Side-chain swaps in a nanobody against a tail assembly chaperone

The surface this nanobody covers on its target, a tail assembly chaperone protein, is mostly helical. It combines exposed hydrophobic side chains with a short polar loop and a few charged groups. No binder here has been made or tested, and all structures and binding effects are computed predictions.

Target sequence: MLKTIKIDGKAVDFKITASFPIRFENQFNYDILQALLPTVAEVFEGVQNATTKEDEVTAVLNNLMSLKLTDIQKLVWVFAQTADKDIPEIVDWYDSFEEFPMFDVLKELVPCVISSLITKKKLQTITKKKES

Starting nanobody: QVQLVESGGGLVQPGGSLRLSCAASGFIDGVYIMGWYRQAPGKQRELVARFLGDLFTYYADSVKGRFTISGDNAKNTVYLQMNSLKPEDTAVYYCNARRLLAPPDDDDWTYWGQGTQVTVSS

This is the structural model for those sequences.
């Protein structure tokens, strides 16, 4: 799934594929998936009880804070590198932005991450792109 | 614009079975939590079952073991298999789709069908 997010007035591309845990491990030498799955479960628990979009966002962000920030930064960079292999290494890439709005970026990427973890995509929109 | 159309309701005897269908169309890119709710006369609408792909499935205690929610991506259809039906299952059943983390300026983050009547009586 390709996602374009405006950051510092620039269009930044992110690509999330089912291979993202392998890509992460190849770059950083550990399995991010074990840290992510409990957080995905907690996000779902919070989201299903939400009655407004704002409550949903709060539930998502609150549960993401259980992850190490550096793990989040690495994962976001992996998604950016998957979309554009010519981006700088992780530190230089983040330093190329005056402000990196991580919470706004995560709000856009979380659905993509969840979609990539679903092995049987029952009524998911990835297959719906071809309907139009 | 997401549209949901339920079918498969009807009159059934206690202990019987029905399968509800929810045909979905017009999905925008995103991840959707799909579910079934029901509303009996004079009661508030209540959650019956919901799922997020094959990652998570939830059932209300009152239907656990008797109802099964499922989906078929090829048909863009969500199902509710209802077995061992009881008179207290009598309600209008609604299909619901909720788009996970819809953009803040998008007013359409949850979508409802028109409902299908299920009546369980002898």
């Amino acid at each position: 799934m390709l996602k374009t997010i405006k950051i510092d007035g620039k269009a930044v591309d992110f690509k999330i594929t089912a291979s993202f845990p392998i890509r992460f491990e190849n770059q950083f030498n550990y399995d991010i998936l074990q840290a992510l799955l409990p957080t995905v479960a907690e996000v779902f628990e919070g989201v299903q009880n939400a009655t407004t979009k704002e409550d949903e966002v709060t539930a998502v962000l609150n549960n993401l804070m259980s992850l190490k920030l550096t793990d989040i930064q690495k994962l976001v960079w992996v998604f950016a590198q998957t979309a554009d292999k010519d981006i700088p290494e992780i530190v230089d890439w983040y330093d190329s932005f005056e402000e990196f709005p991580m919470f706004d970026v995560l709000k856009e990427l979380v659905p993509c991450v969840i979609s990539s973890l679903i092995t049987k995509k029952k009524l998911q929109t990835i297959t719906k792109k071809k309907e139009s | 614009q997401v549209q949901l159309v339920e079918s498969g309701g009807g009159l059934v005897q206690p202990g019987g079975s029905l399968r509800l269908s929810c045909a979905a169309s017009g999905f925008i890119d995103g991840v959707y939590i799909m579910g079934w709710y029901r509303q009996a006369p004079g009661k508030q609408r209540e959650l019956v079952a919901r799922f997020l792909g094959d990652l998570f499935t939830y059932y209300a205690d009152s239907v656990k073991g008797r109802f099964t929610i499922s989906g078929d991506n090829a048909k863009n259809t969500v199902y509710l298999q209802m077995n061992s039906l009881k008179p207290e299952d009598t309600a209008v059943y609604y299909c619901n789709a909720r788009r996970l983390l819809a953009p803040p300026d998008d007013d359409d983050w949850t979508y409802w069908g028109q409902g299908t009547q299920v009546t369980v009586s002898s």

Numbering runs sequentially along each chain and follows no antibody scheme. The nanobody's CDR2 loop starts against target Phe44 and Ile118, while its CDR3 reaches target Lys53 and Glu56. Each mutant is built on the incumbent, the best design so far, and compared with it.

What happens to predicted binding if we go with Asp54→Glu in CDR2?

Result: It improves greatly, and this mutant becomes the incumbent. Binder Asp54 lies against target Thr119 and Lys120 and hydrogen-bonds to both, whereas the longer Glu makes no steady contact. The pose shifts. Binder Leu47 now meets target Gln48, Tyr58 meets target Phe44, and Arg50 trades a hydrogen bond to the target's Gln48 backbone for one to the Phe44 backbone. The benefit probably comes from this reseating.

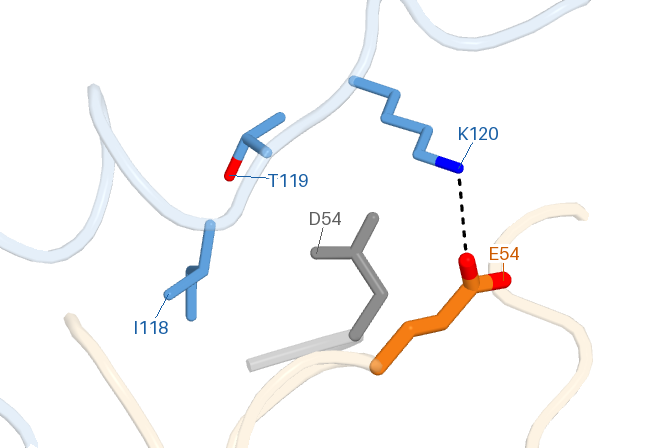
Asp54→Glu beside target Ile118, Thr119 and Lys120, with the old side chain gray, the new one orange and target residues blue. These views use one predicted model apiece and draw its polar contacts as dashes; the text follows the consensus of the predictions, so the two can differ.

Can you tell me what Phe56→Glu/Leu101→Phe does to predicted affinity?

Result: It lowers it sharply. In the incumbent, CDR2's Phe56 covers target Val40, Ala41 and Phe44, and CDR3's Leu101 nestles among target Val57, Val60, Val110 and Pro111. The mutant cannot be placed reliably on the target. A charge on the first hydrophobic patch or a bulky ring in the second could each be responsible.

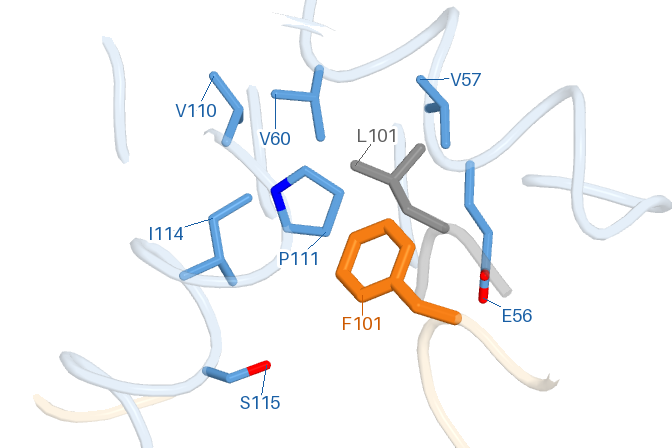
Leu101→Phe among target Glu56, Val57, Val60, Val110 and Pro111.

Up, down or flat: where does modelled binding go after Ile33→Pro in CDR1?

Result: Down. Proline touches target Phe44 as isoleucine does, but neighboring contacts rearrange. Binder Arg50 loses its hydrogen bond to the Phe44 backbone, and binder Tyr58 moves from Phe44 to target Gln48. Proline's constrained backbone may disturb how these residues gather around the target's ring.

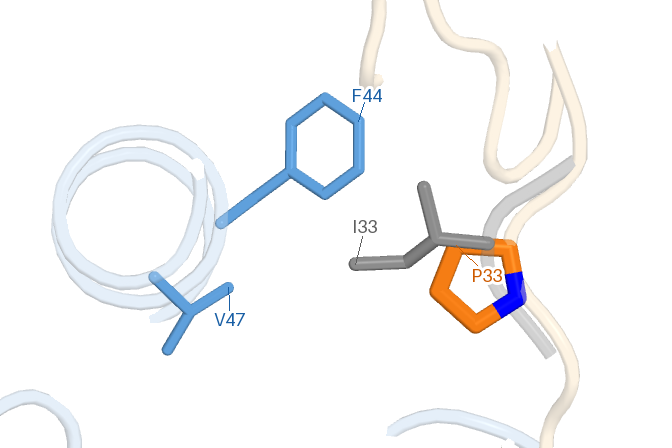
Ile33→Pro next to target Phe44 and Val47.

Does predicted binding rise after Phe51→Tyr/Pro104→Asp?

Result: Yes, it rises, and both swaps join the incumbent. Position 51 in CDR2 only grazes target Phe44 with either ring. In CDR3, Pro104 hardly reaches target Lys53, while Asp104 hydrogen-bonds to it through the backbone. An acid plausibly suits the neighborhood of a lysine, but this pair alone cannot show which swap helps.

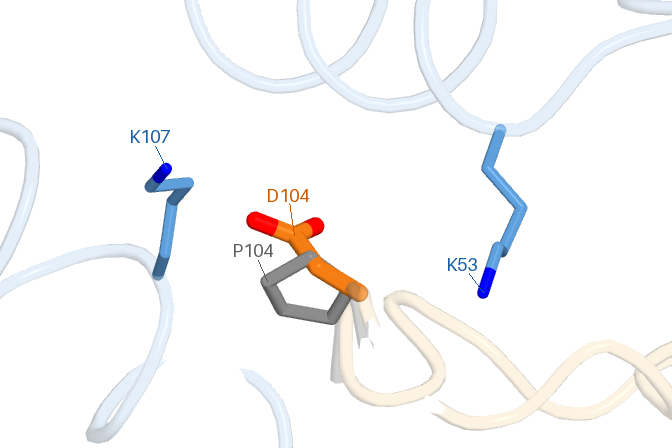
Pro104→Asp near target Lys53 and Lys107.

Is modelled binding impaired by Leu101→Lys?

Result: Yes, severely. Binder Leu101 sits among target Val57, Val60, Lys107, Val110 and Pro111, with its backbone hydrogen-bonded to target Glu56. With lysine there, no dependable binding arrangement emerges. The likely cost is burying a positive charge in a largely hydrophobic pocket that already has a lysine at its edge.

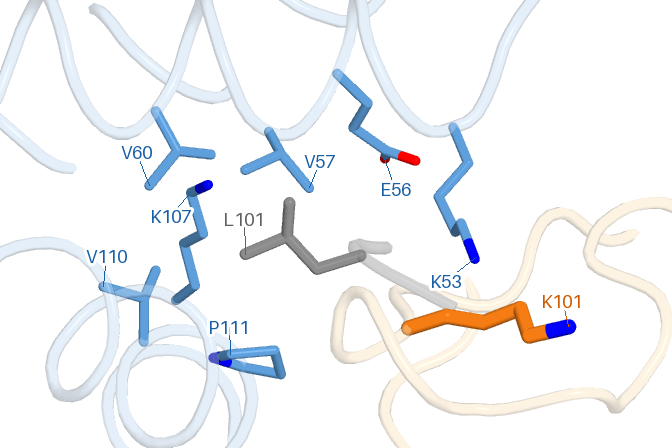
Leu101→Lys among target Glu56, Val57, Val60, Lys107, Val110 and Pro111.

What is expected of binding if we go with Leu101→Asn/Asp104→Trp?

Result: It gets much weaker. The incumbent's contacts from these positions, in the valine-lined pocket and at target Lys53, give way to an uncertain placement. Asparagine is near leucine in size but polar, so it may be a poor filler for the pocket. Tryptophan adds bulk and removes an acid, and the two effects cannot be separated.

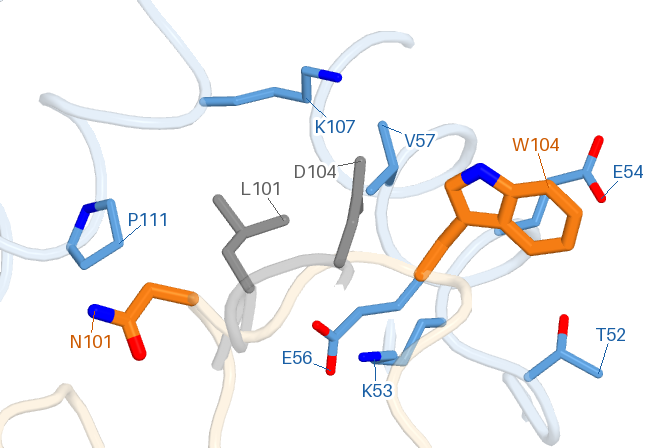
Leu101→Asn/Asp104→Trp laid onto the incumbent's pose, near target Lys53, Glu56, Val57 and Lys107.

What does Leu101→Phe/Asp104→Ser do to computed affinity?

Result: It lowers it steeply. Again the model finds no trustworthy pose, so there are no new contacts to compare with the old. Phenylalanine keeps binder position 101 hydrophobic but changes its size and shape, while serine removes the negative charge near target Lys53. Either could contribute.

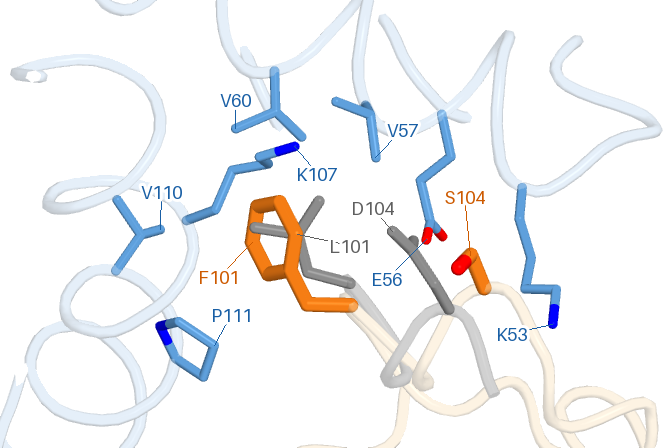
Leu101→Phe/Asp104→Ser with target Lys53, Glu56, Val57, Val60 and Pro111.

Up, down or flat: predicted binding after Thr110→Ile in CDR3?

Result: Up, and the swap is carried forward. Binder Thr110 has no consistent contact with the target, and isoleucine only brushes target Ala50. A little more hydrophobic surface at the rim may help, but so light a touch does not fully explain the gain.

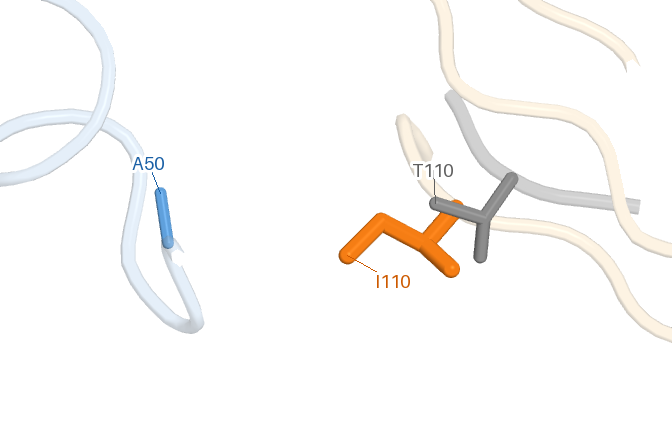
Thr110→Ile beside target Ala50.

Does computed binding rise after Arg50→Ser/Ala102→Tyr?

Result: No, it falls a long way. CDR2's Arg50 lies along target Phe44 and Gln48 and hydrogen-bonds to the Phe44 backbone, whereas the short serine makes only a hydrogen bond to Gln48. CDR3's Tyr102, like the alanine it replaces, scarcely touches the target. The pose shifts, and binder Arg98 loses its salt bridge to target Glu56. Losing arginine's reach is a plausible cause, though the added ring may also matter.

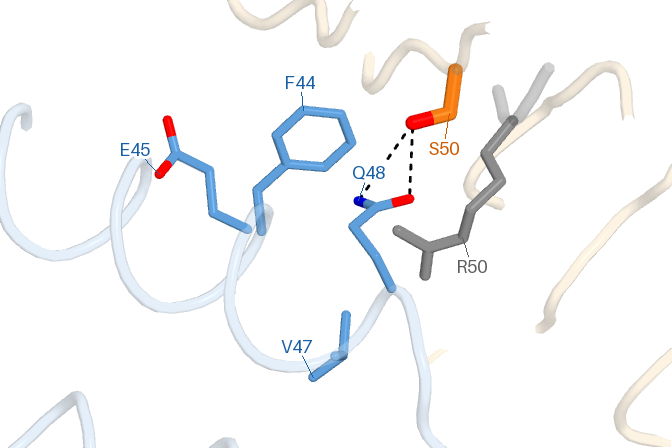
Arg50→Ser facing target Phe44, Glu45, Val47 and Gln48.

Is predicted binding impaired by Tyr51→Phe?

Result: Yes, it is impaired. This reverses one half of an earlier pair while keeping binder Asp104, so the tyrosine appears to contribute in its own right. Both rings merely skim target Phe44, and the contacts do not reveal why the hydroxyl matters.

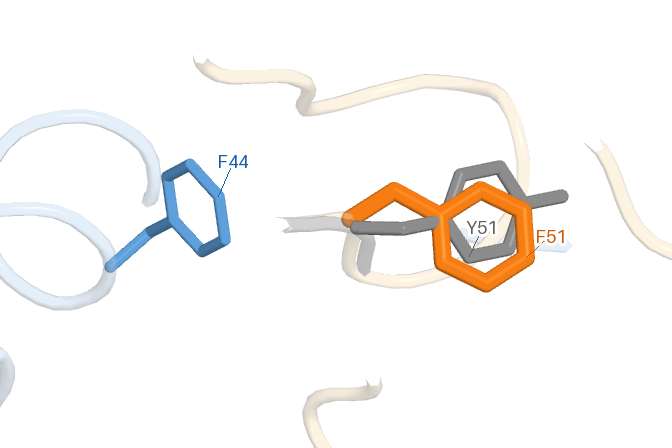
Tyr51→Phe near target Phe44.

What happens to modelled binding with Leu100→Phe/Asp106→Glu in CDR3?

Result: It gets weaker. Binder Leu100 rests on target Val47 and Glu56. Phenylalanine leaves Val47 and spreads to target Val43, Val60, Val110, Pro111 and Ile114, while Glu106 keeps the backbone hydrogen bond to target Lys53. Meanwhile binder Trp109 loses touch with Glu56. The ring may crowd the loop despite its wider contact, although the longer acid could share the blame.

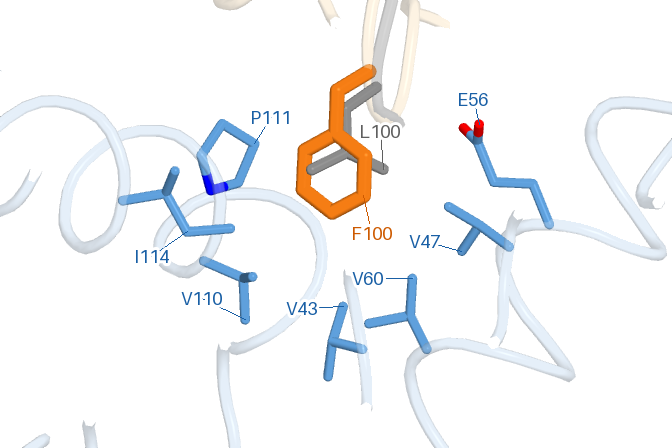
Leu100→Phe among target Val43, Val47, Glu56, Val60, Val110, Pro111 and Ile114.

Can you tell me what Gly53→Ser in CDR2 does to predicted affinity?

Result: It leaves it about unchanged, so the incumbent keeps glycine. Serine turns a glancing contact with target Ile118 into a fuller one. Binder Val31 gains target Ile114, and binder Leu101 loses target Lys107. There seems to be room for a small side chain here, with no clear reward.

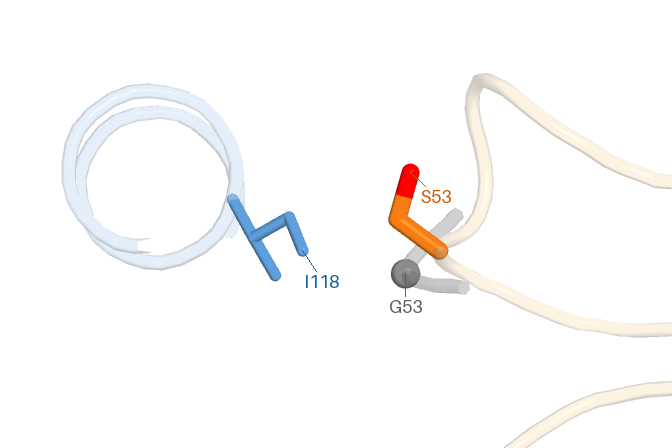
Gly53→Ser beside target Ile118.

Up, down or flat: computed binding after Tyr58→Phe in CDR2?

Result: Essentially flat, and tyrosine stays. Either ring packs against target Phe44. This suggests that the contact relies on the aromatic ring and that the hydroxyl adds little, in contrast to binder position 51.

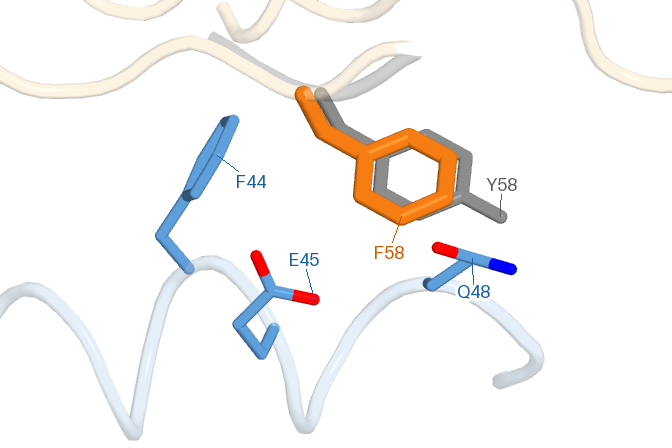
Tyr58→Phe with target Phe44, Glu45 and Gln48.

Does modelled binding rise after Phe56→His/Arg98→Pro?

Result: No, it drops heavily, and the nanobody's placement becomes uncertain. Binder Phe56 covers target Val40, Ala41, Phe44 and Ile118, a patch likely to suit the more polar histidine less well. CDR3's Arg98 forms a salt bridge with target Glu56 and a hydrogen bond to the target's Ala50 backbone. Proline can replace neither and also constrains the loop. Which loss matters more remains open.

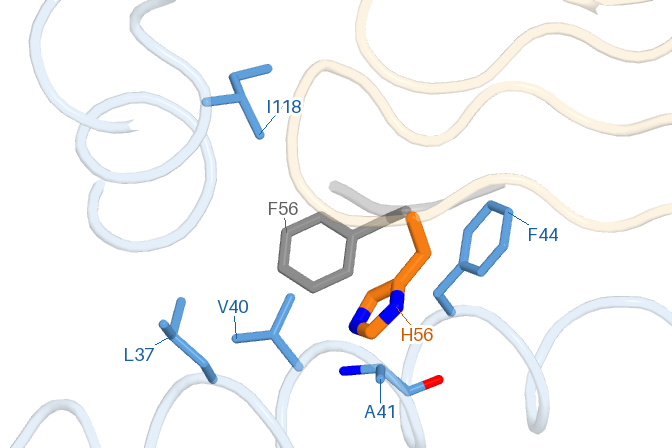
Phe56→His laid onto the incumbent's pose, by target Leu37, Val40, Ala41, Phe44 and Ile118.

Is predicted binding impaired by Leu101→Phe on its own?

Result: Yes, badly. Phenylalanine keeps the backbone hydrogen bond to target Glu56 and the leucine's hydrophobic partners, dropping only target Lys107. Farther away, binder Arg50 loses its hydrogen bond to the target's Phe44 backbone, and binder Leu52 parts from target Ile114. The ring may fit the pocket only by unsettling CDR2. This swap could therefore account for much of the loss in the earlier pairs that contain it.

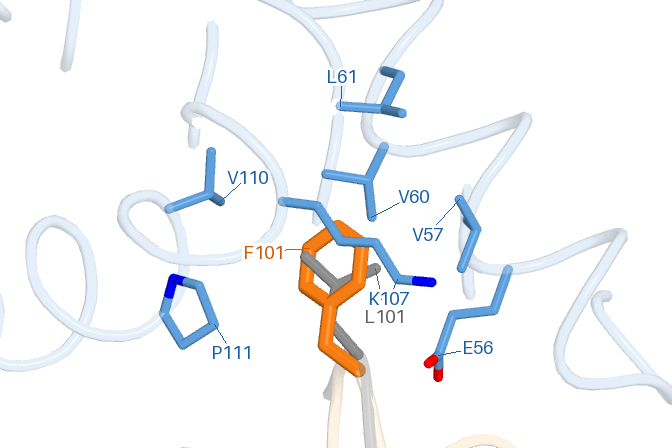
Leu101→Phe among target Glu56, Val57, Val60, Leu61, Lys107, Val110 and Pro111.

What happens to predicted binding if we go with Arg50→Leu?

Result: It gets much weaker. Leucine preserves the packing against target Phe44 and Gln48, but its side chain cannot hydrogen-bond to the Phe44 backbone. The serine mutant also lacks that bond, so the position seems to need arginine's length together with its polar tip.

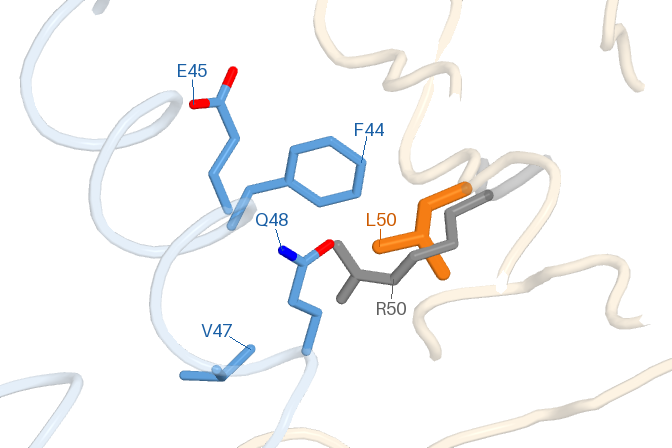
Arg50→Leu against target Phe44, Glu45, Val47 and Gln48.

The best design overall carries Phe51→Tyr/Asp54→Glu/Pro104→Asp/Thr110→Ile. It is predicted to bind far better than the starting nanobody, and its interface is modelled with confidence.

Final nanobody: QVQLVESGGGLVQPGGSLRLSCAASGFIDGVYIMGWYRQAPGKQRELVARYLGELFTYYADSVKGRFTISGDNAKNTVYLQMNSLKPEDTAVYYCNARRLLAPDDDDDWIYWGQGTQVTVSS

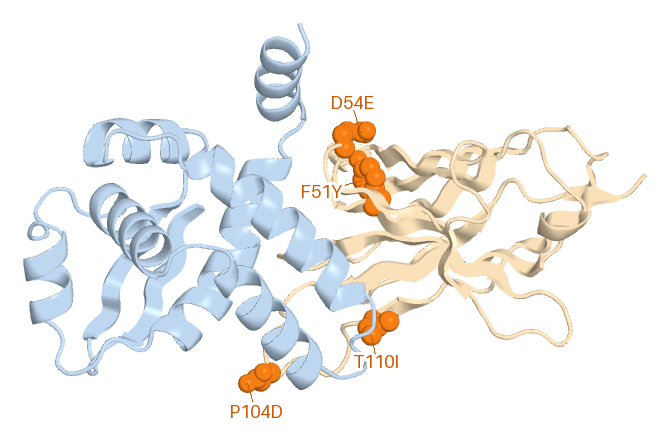
The whole final complex, with the target pale blue, the binder pale orange and the side chains that differ from the start as orange spheres.

So what does this target want from a binder? The predictions favor leucine at binder position 101, filling the pocket of target Val57, Val60, Val110 and Pro111. Around target Phe44 they favor binder Arg50 hydrogen-bonding to the backbone, Ile33 alongside, and an aromatic ring at 58, either Tyr or Phe. Binder Leu52 and Phe56 extend the hydrophobic cover to target Ile118, though Leu52 is never varied and Phe56 changes only in pairs.

On the polar side, the favored design pairs binder Arg98 with target Glu56, holds target Lys53 through the backbone of binder Pro103, Asp104 and Asp106, and lays binder Trp109 over the target's loop. None of these is tested alone. At the margins, the predictions prefer binder Tyr51, Glu54 and Ile110, even though they touch the target lightly or not at all.

The predictions argue against a charged or aromatic side chain at binder position 101, and probably a polar one too. They also disfavor a shorter residue at 50 and proline at 33. Extra bulk in CDR3 deserves caution, since a side chain that touches more of the target can still belong to a design predicted to bind less well.